User: How can a nanobody grip a site that combines exposed hydrophobic side chains, a strand backbone offering hydrogen bonds, and a charged side chain on a helix? The target is a PqqD family protein from an Alphaproteobacteria bacterium.

Target sequence: MALLRRNPDMTVTTLEDGTFVVDPSTQAIFYLDTLAGGVWTALAEPMSAADLEALLLDAFPDRPRDTIIADLTALLRSMTERGLLLTSSD

Starting nanobody: EVQLQASGGGFVQPGGSLRLSCAASGSTSGDFFVGWFRQAPGKEREFVSAIRWRGGGTSYYADSVKGRFTISRDNSKNTVYLQMNSLRAEDTATYYCAPIEINGAGGLNGYWGQGTQVTVSS

A model of the two together, with the target as the first chain:
């Protein structure tokens, strides 16, 4: 079962309702919207994708479940591909 | 790729005003934020303000500049502006504008460019 985690090399600035992340190795700058920010916050400790999904479904009860699941699937792929998240075997 | 170039820096007295410009060229049809960052000598680069390039222009400000700085855009001129009022000595820095990729959706280069110097001094 693979665990997801924050890339620890990222520099983070959290403002009121927005999170901005800088990759110092590429100088890429990312804005994390509400769902992506929730993912980032939840991954203060490594989590499986399944556990993360369950957590976010509880955290956003006002959003349709199908929307959260679809958006999360795409989001985790993008964040991992861009190096914001890392995977580890456990 | 979108290219961003900052300009409009200068010397100003405390309490004064300046307007910085960030001109966009290249691929300007995408969805991204344009962000202003600043770096004083010997300090880390810090976030100043950002505005979303598309839609209603969602904006963010660092606490240190709220109420004094206003970010805006004019998409007909492919330009983002940072109006800086009530300037203080601690606002002295090189100011950079850079594209901000949303959620890692891909395609943006975080190149910062040369920046523009703002000096606030008596």
């Amino acid at each position: 079962m693979a665990l997801l985690r924050r890339n620890p090399d990222m520099t983070v600035t959290t403002l009121e309702d927005g999170t901005f992340v800088v990759d110092p190795s590429t100088q890429a700058i990312f804005y994390l919207d509400t769902l992506a920010g929730g993912v980032w916050t939840a991954l203060a400790e490594p989590m499986s994708a399944a556990d993360l999904e369950a957590l976010l479904l509880d955290a956003f009860p006002d959003r349709p479940r199908d929307t959260i699941i679809a958006d999360l699937t795409a989001l985790l792929r993008s964040m991992t591909e861009r190096g914001l998240l890392l995977t580890s075997s456990d | 790729e979108v290219q961003l170039q900052a300009s409009g820096g200068g010397f100003v007295q405390p309490g004064g005003s300046l307007r910085l410009s960030c001109a966009a060229s290249g691929s300007t049809s995408g969805d991204f934020f344009v962000g202003w960052f600043r770096q004083a000598p010997g300090k880390e680069r810090e976030f100043v303000s950002a505005i979303r390039w598309r839609g209603g222009g969602t904006s963010y400000y660092a606490d240190s500049v709220k109420g004094r700085f206003t970010i805006s855009r004019d998409n007909s001129k492919n330009t983002v502006y940072l109006q800086m009022n009530s300037l203080r000595a601690e606002d002295t820095a090189t100011y950079y504008c850079a594209p901000i990729e949303i959620n890692g959706a891909g395609g943006l280069n975080g190149y910062w460019g040369q920046g523009t110097q703002v000096t606030v001094s008596s």

Advisor: It has to cover nonpolar surface while leaving polar groups partnered. Here the binder's CDR3 pairs with the target strand at Ile29 and Tyr31, while its framework covers target Leu15, Phe20 and Ile29. Numbering is sequential along each chain, with no antibody scheme. All structures and outcomes here are computed, not measured.

User: Edits are to the binder, and the parent is the best design so far. After Gly110→Pro, does it bind more or less avidly?

Advisor: More avidly, the prediction says, so this becomes the parent. Glycine in this CDR3 position only grazes target Gln27 and Ala28, whereas proline rests against both. Its ring probably adds contact surface and stiffens the loop.

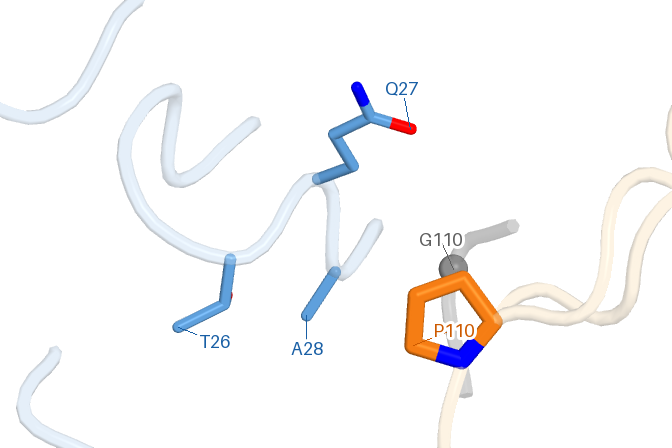
Gly110→Pro beside target Thr26, Gln27 and Ala28, with the old side chain gray, the new one orange and target residues blue. These views use one predicted model apiece and draw its polar contacts as dashes; a bond that most other predictions lack is treated as absent in the text.

User: Is Ile102→Leu a neutral change?

Advisor: No, it is predicted to be detrimental, and isoleucine stays. This CDR3 isoleucine lies against target Tyr31, which leucine hardly reaches. The two are isomers, so the branch position probably matters, for packing or for backbone shape.

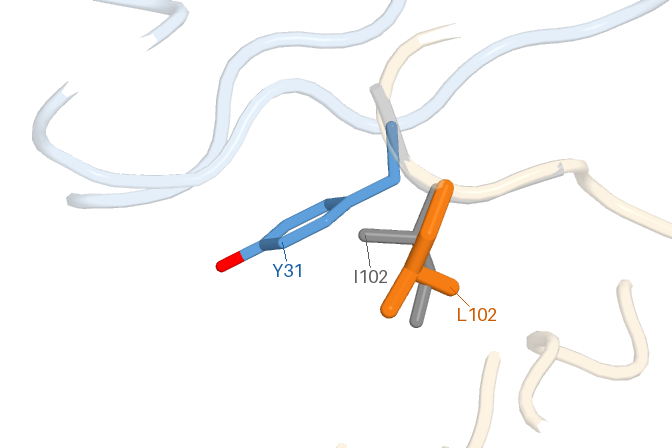
Ile102→Leu beside target Tyr31.

User: Does Glu101→Asp make the binder stick better?

Advisor: Yes, predicted binding improves, and the edit carries forward. Both CDR3 residues make backbone hydrogen bonds with target Ile29 and Tyr31, lean on Phe30 and form a salt bridge with Arg82. Aspartate gives up packing against Arg82 and adds no contact, so the gain may come from a shorter, less flexible side chain.

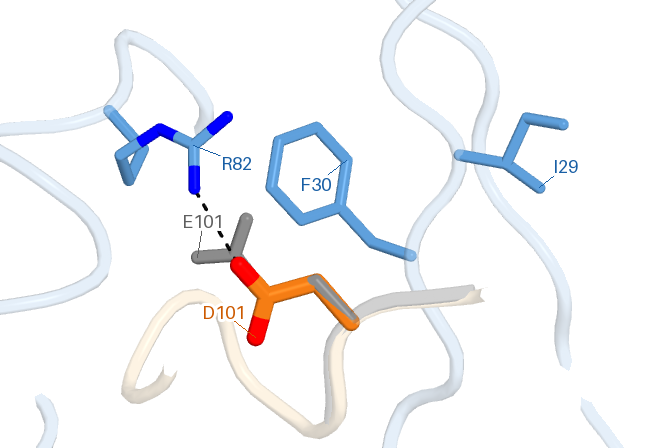
Glu101→Asp with target Ile29, Phe30 and Arg82.

User: Summarise the consequence of Gly56→Asp.

Advisor: Predicted binding is essentially unaltered, and the parent stands. Neither residue at this CDR2 position makes lasting contact with the target, so the new charge has no partner there.

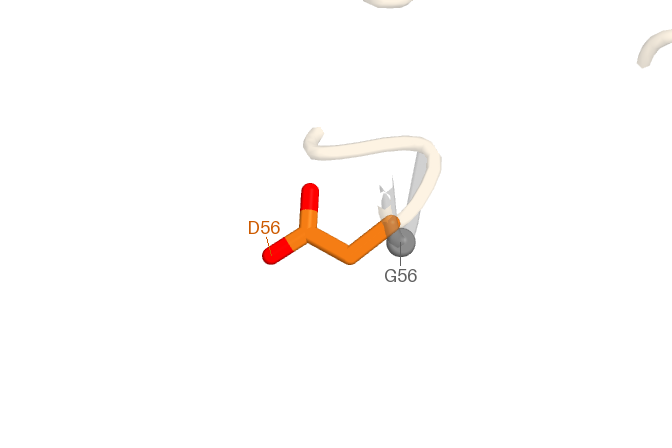
Gly56→Asp, with no target residue close enough to draw.

User: Does the design with Ile100→Val, Ile102→Pro, Gly104→Leu and Ala105→Ser bind more tightly than the parent?

Advisor: Yes, more tightly in the model, and all four CDR3 edits carry forward. Where glycine only skims the surface, Leu104 nestles against target Phe30, Leu32, Ser78 and Arg82, between strand and helix. Val100 keeps isoleucine's contacts with target Phe20 and Ile29 through Tyr31. Pro102 eases off target Tyr31, and Ser105 brushes target Arg82 where alanine brushes Ser78.

The pose shifts too. Binder Arg45 gains a hydrogen bond to target Gln27, while the salt bridges from binder Lys66 and Asp101 disappear. Burying leucine plausibly helps, but no single edit can take the credit.

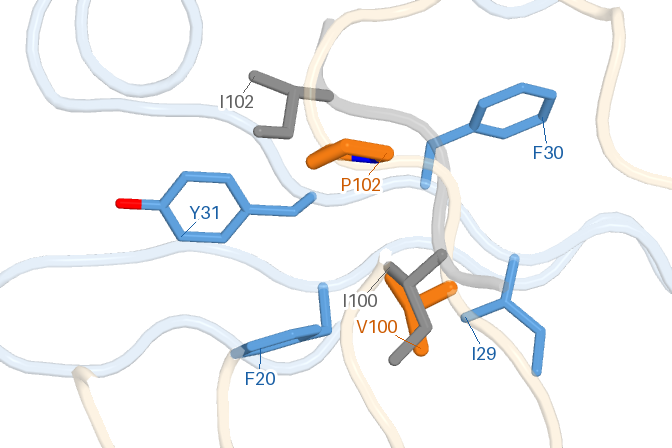
Ile100→Val and Ile102→Pro with target Phe20, Ile29, Phe30 and Tyr31.

User: Would you keep or drop Asp101→Glu?

Advisor: Drop it; predicted binding suffers badly. No reliable pose emerges to compare with aspartate's strand pairing. The charge is unchanged and aspartate is preferred in both backgrounds, which points to length. The extra methylene may be harder to accommodate now that binder Leu104 also lies against target Phe30.

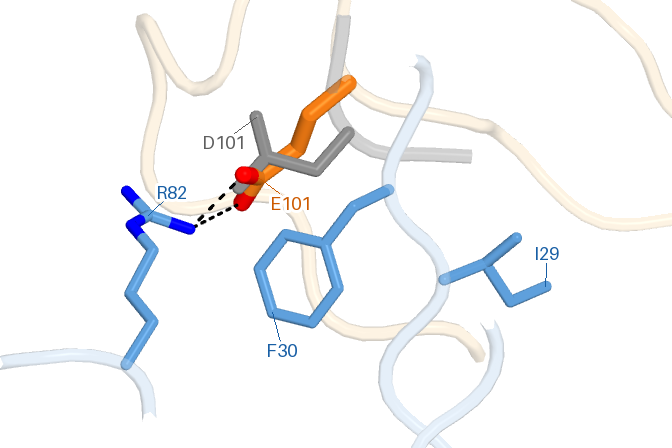
Asp101→Glu with target Ile29, Phe30 and Arg82.

User: After Gly30→Ser, is binding more or less avid?

Advisor: Apparently neither; predicted binding looks unchanged, and glycine stays. This CDR1 position has no stable target contact before or after.

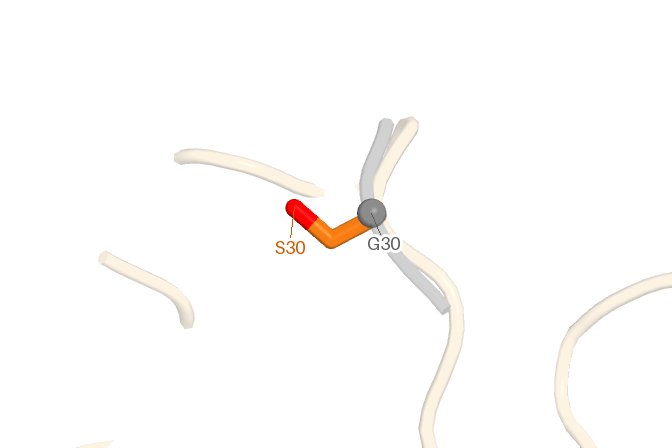
Gly30→Ser, with no target residue near enough to show.

User: Is Phe33→Met neutral?

Advisor: Yes, about neutral in the prediction, so the parent keeps phenylalanine. Both CDR1 side chains press against target Phe20 and Tyr31. A flexible hydrophobic chain seems able to cover these rings as well as an aromatic one.

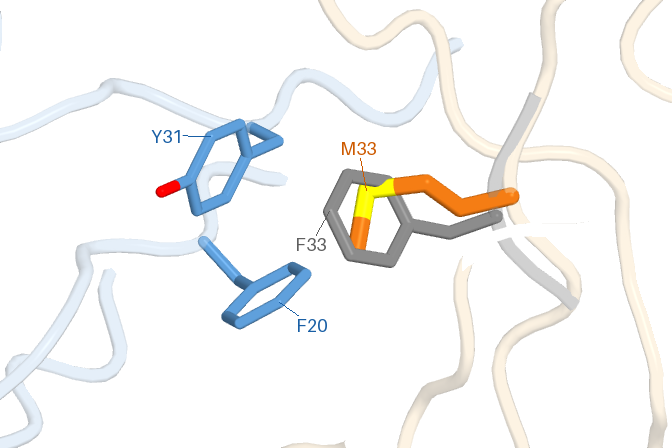
Phe33→Met with target Phe20 and Tyr31.

User: Does Gly56→Asp help the current parent stick better?

Advisor: No, predicted binding becomes much worse, and glycine stays. The position still lies clear of the target, yet binder Arg45 and Pro110 both lose target Gln27, with Pro110 picking up Ile29. Local contacts don't explain this, but an edit tolerated by one parent can evidently be costly in another.

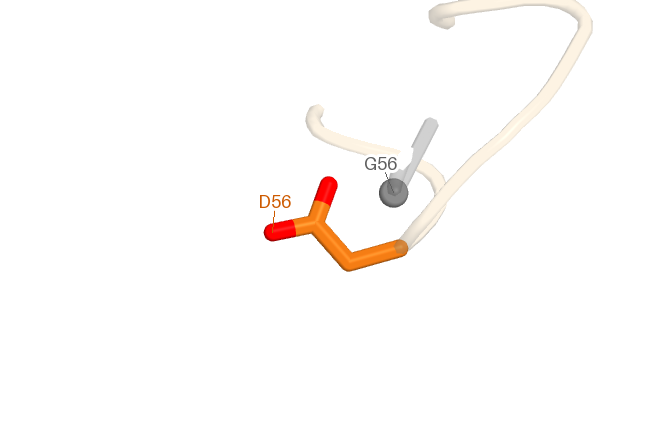
Gly56→Asp, with no target residue within drawing range.

User: Summarise the consequence of Ala50→Pro, Asp101→Val, Pro102→Leu and Ser105→Tyr together.

Advisor: Sharply reduced binding is predicted, with no dependable pose, so the parent stands. Proline could distort the backbone where binder Ala50, in CDR2, meets target Phe20. The other edits remodel CDR3 at and near its strand pairing, and their effects can't be separated.

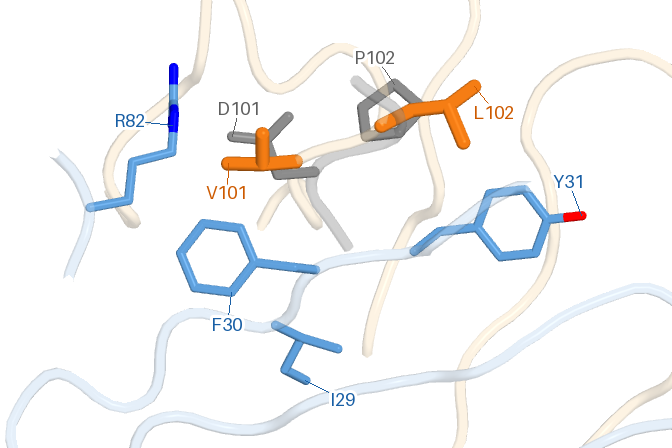
Asp101→Val and Pro102→Leu with target Ile29, Phe30, Tyr31 and Arg82.

User: Does the design with Phe33→Leu, Gly56→Asp, Val100→Ile and Leu104→Gly bind more tightly?

Advisor: No, far less tightly in the model, and it is discarded. Binder Leu33 and Ile100 keep their predecessors' contacts. Gly104 gives up leucine's packing, offering only a backbone hydrogen bond to target Arg82, and the salt bridge from binder Asp101 returns. Losing leucine may hurt, but Gly56→Asp is already very costly alone.

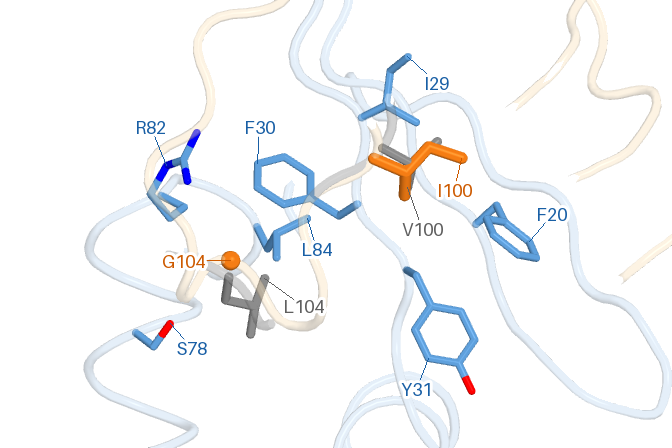
Val100→Ile and Leu104→Gly with target Phe20, Ile29, Phe30, Tyr31, Ser78, Arg82 and Leu84.

User: Keep or drop Thr28→Ile?

Advisor: Drop it; predicted binding falls steeply. Neither CDR1 residue holds a target contact, yet binder Asp101 loses its backbone bond to target Ile29 and its packing on Phe30, and binder Arg45 lets go of target Gln27. The effect looks indirect, and the contacts don't reveal its cause.

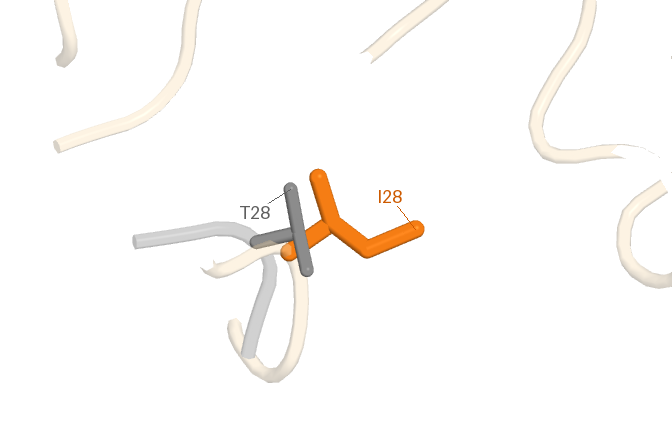
Thr28→Ile, with no target residue close enough to draw.

User: After Phe33→His, Val100→Pro, Asp101→Gly and Leu104→Thr, is binding more or less avid?

Advisor: Much less avid, the model suggests, so the parent stands. The binder adopts a different pose, with His33 hydrogen-bonding to target Tyr31 and reaching Leu15 and Asp17. Pro100 retains only target Tyr31, while Gly101 and Thr104 disengage. The new contacts apparently can't replace CDR3's strand pairing and hydrophobic cover.

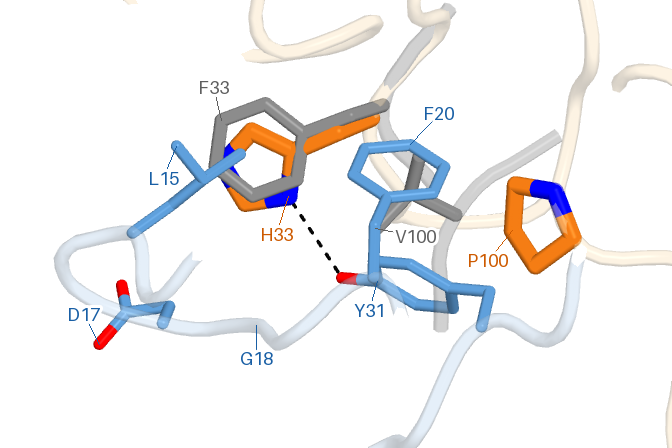
Phe33→His and Val100→Pro with target Leu15, Asp17, Gly18, Phe20 and Tyr31, the old binder laid onto the new pose.

User: Is the combination of Phe33→Met, Ala50→Trp, Asp101→Val and Leu104→Tyr neutral?

Advisor: No, it is predicted to be severely detrimental, gives no trustworthy pose, and is dropped. Methionine is tolerated alone, so suspicion falls on the others. Tryptophan might crowd target Phe20, and tyrosine might overfill leucine's niche beside target Phe30.

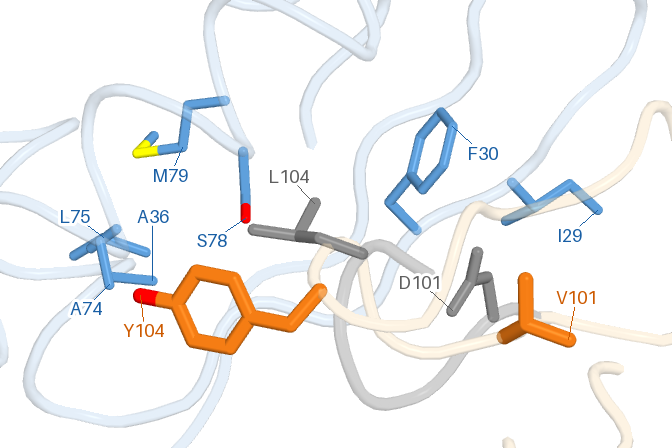
Leu104→Tyr and Asp101→Val laid onto the earlier pose, with target Ile29, Phe30, Ala36, Ala74, Leu75, Ser78 and Met79.

User: Does Pro102→Ile make the binder stick better?

Advisor: No, predicted binding worsens, and proline stays. Both residues only graze target Tyr31, so isoleucine doesn't recover its earlier packing, and binder Leu104 loses target Leu32. Proline may hold the loop in a shape that seats Leu104.

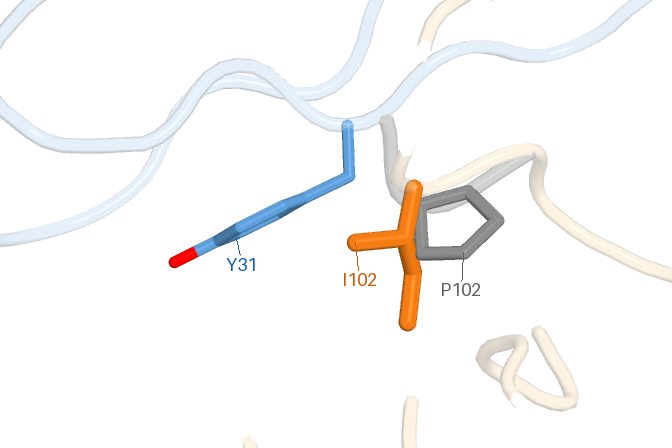
Pro102→Ile beside target Tyr31.

User: Summarise the consequence of Asp101→Trp.

Advisor: Greatly reduced binding is predicted, with no credible pose, so aspartate stays. It sits against target Phe30 where the backbones pair. As with glutamate, a larger side chain seems to fit poorly there.

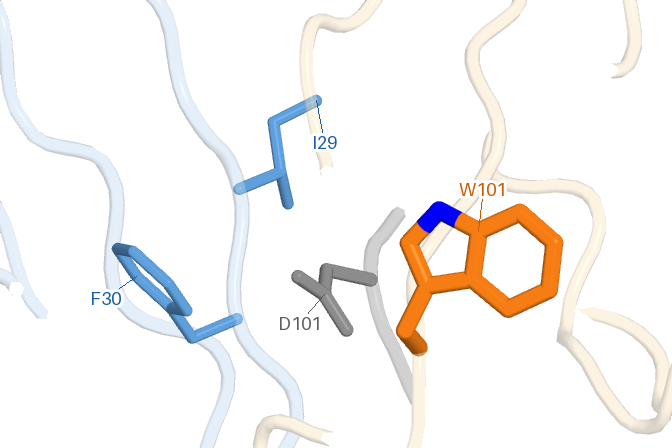
Asp101→Trp with target Ile29 and Phe30.

User: Does the design with Phe33→Trp, Val100→Ile, Leu104→Phe and Gly106→Ser bind more tightly?

Advisor: No, far less tightly by prediction, and it is set aside. Every edit adds bulk, at three packed positions and at a glycine skirting target Arg82. Crowding is plausible, but with no reliable pose it can't be located.

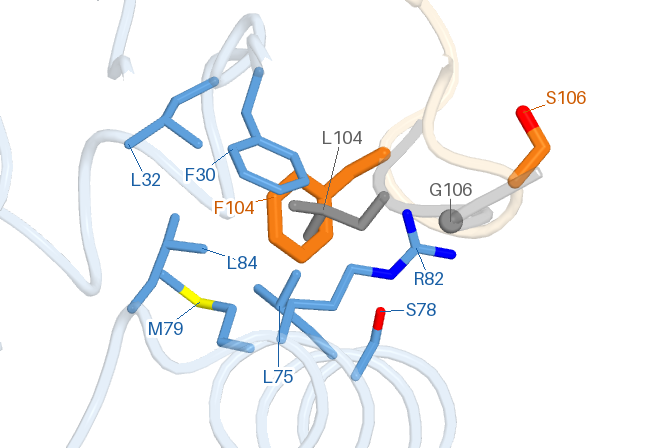
Leu104→Phe and Gly106→Ser with target Phe30, Leu32, Leu75, Ser78, Met79, Arg82 and Leu84.

User: Keep or drop Ala50→Ile, Pro102→Gly, Leu104→Asn and Ser105→Asn as a set?

Advisor: Drop it; predicted binding suffers heavily, and the pose is uncertain. Isoleucine adds bulk by target Phe20, glycine loosens the loop, and Asn104 brings a polar amide to the spot by target Phe30 and Leu32. Any of these could contribute.

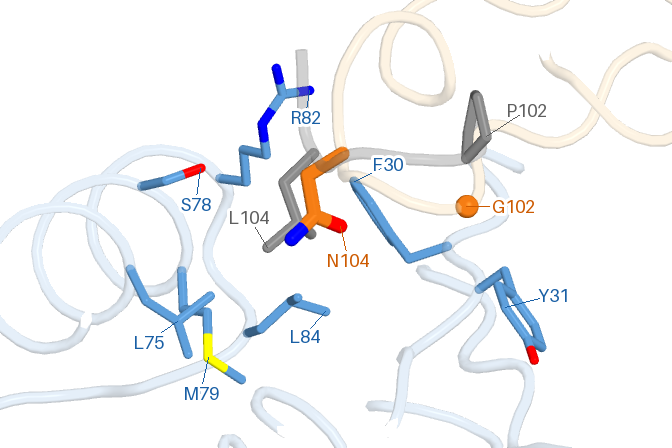
Leu104→Asn and Pro102→Gly with target Phe30, Tyr31, Leu75, Ser78, Met79, Arg82 and Leu84.

User: After Phe33→Ser, is binding more or less avid?

Advisor: Far less avid in the prediction, with no convincing pose, so phenylalanine stays. Serine is probably too small and polar to cover target Phe20 and Tyr31 as phenylalanine and methionine do.

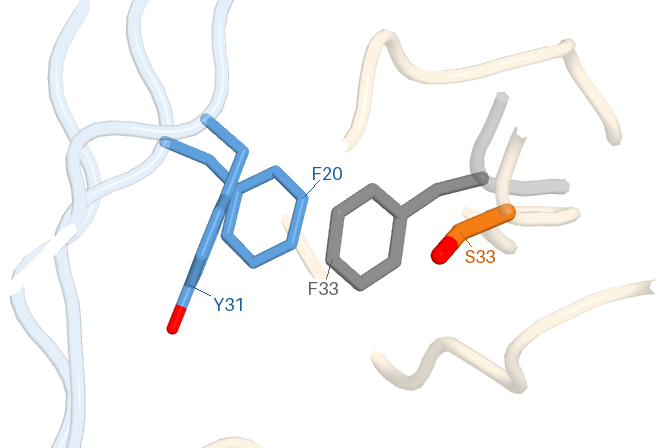
Phe33→Ser with target Phe20 and Tyr31.

User: Which design is best overall?

Advisor: The one with Ile100→Val, Glu101→Asp, Ile102→Pro, Gly104→Leu, Ala105→Ser and Gly110→Pro. It is predicted to bind far better than the start, with a confidently modelled interface.

Final sequence: EVQLQASGGGFVQPGGSLRLSCAASGSTSGDFFVGWFRQAPGKEREFVSAIRWRGGGTSYYADSVKGRFTISRDNSKNTVYLQMNSLRAEDTATYYCAPVDPNLSGGLNPYWGQGTQVTVSS

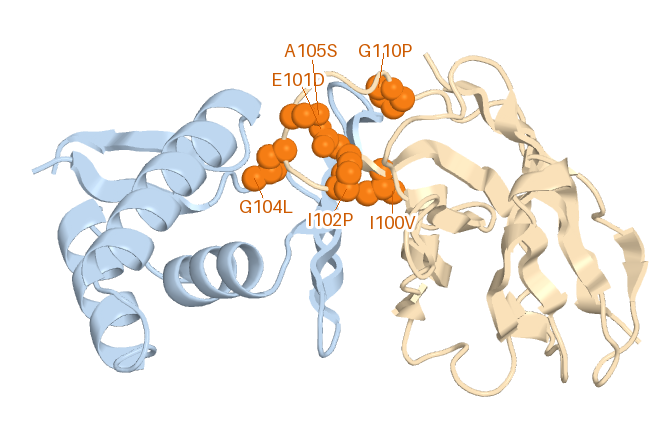
The final complex, with the target pale blue, the binder pale orange and side chains that differ from the start as orange spheres.

User: What does this target want from a binder?

Advisor: The predictions favor a CDR3 paired with the target strand at Ile29 and Tyr31 and flanked by hydrophobic packing. On the binder, that means a short aspartate at 101, a branched aliphatic residue at 100, and prolines at 102 and 110. Leucine at 104 fits between target Phe30, Leu32 and the helix, though its contribution is never isolated. Binder position 33 needs a sizeable hydrophobic residue, phenylalanine or methionine, over target Phe20 and Tyr31.

Binder Phe37, Phe47, Ala50 and Tyr60 cover the target's sheet, while binder Arg45 and Trp112 hydrogen-bond to target Gln27. None is varied alone. The salt bridges appear dispensable.

The predictions argue against glutamate or tryptophan at binder position 101, a small polar residue at 33, and assuming that positions off the interface, such as 28 and 56, are free to change.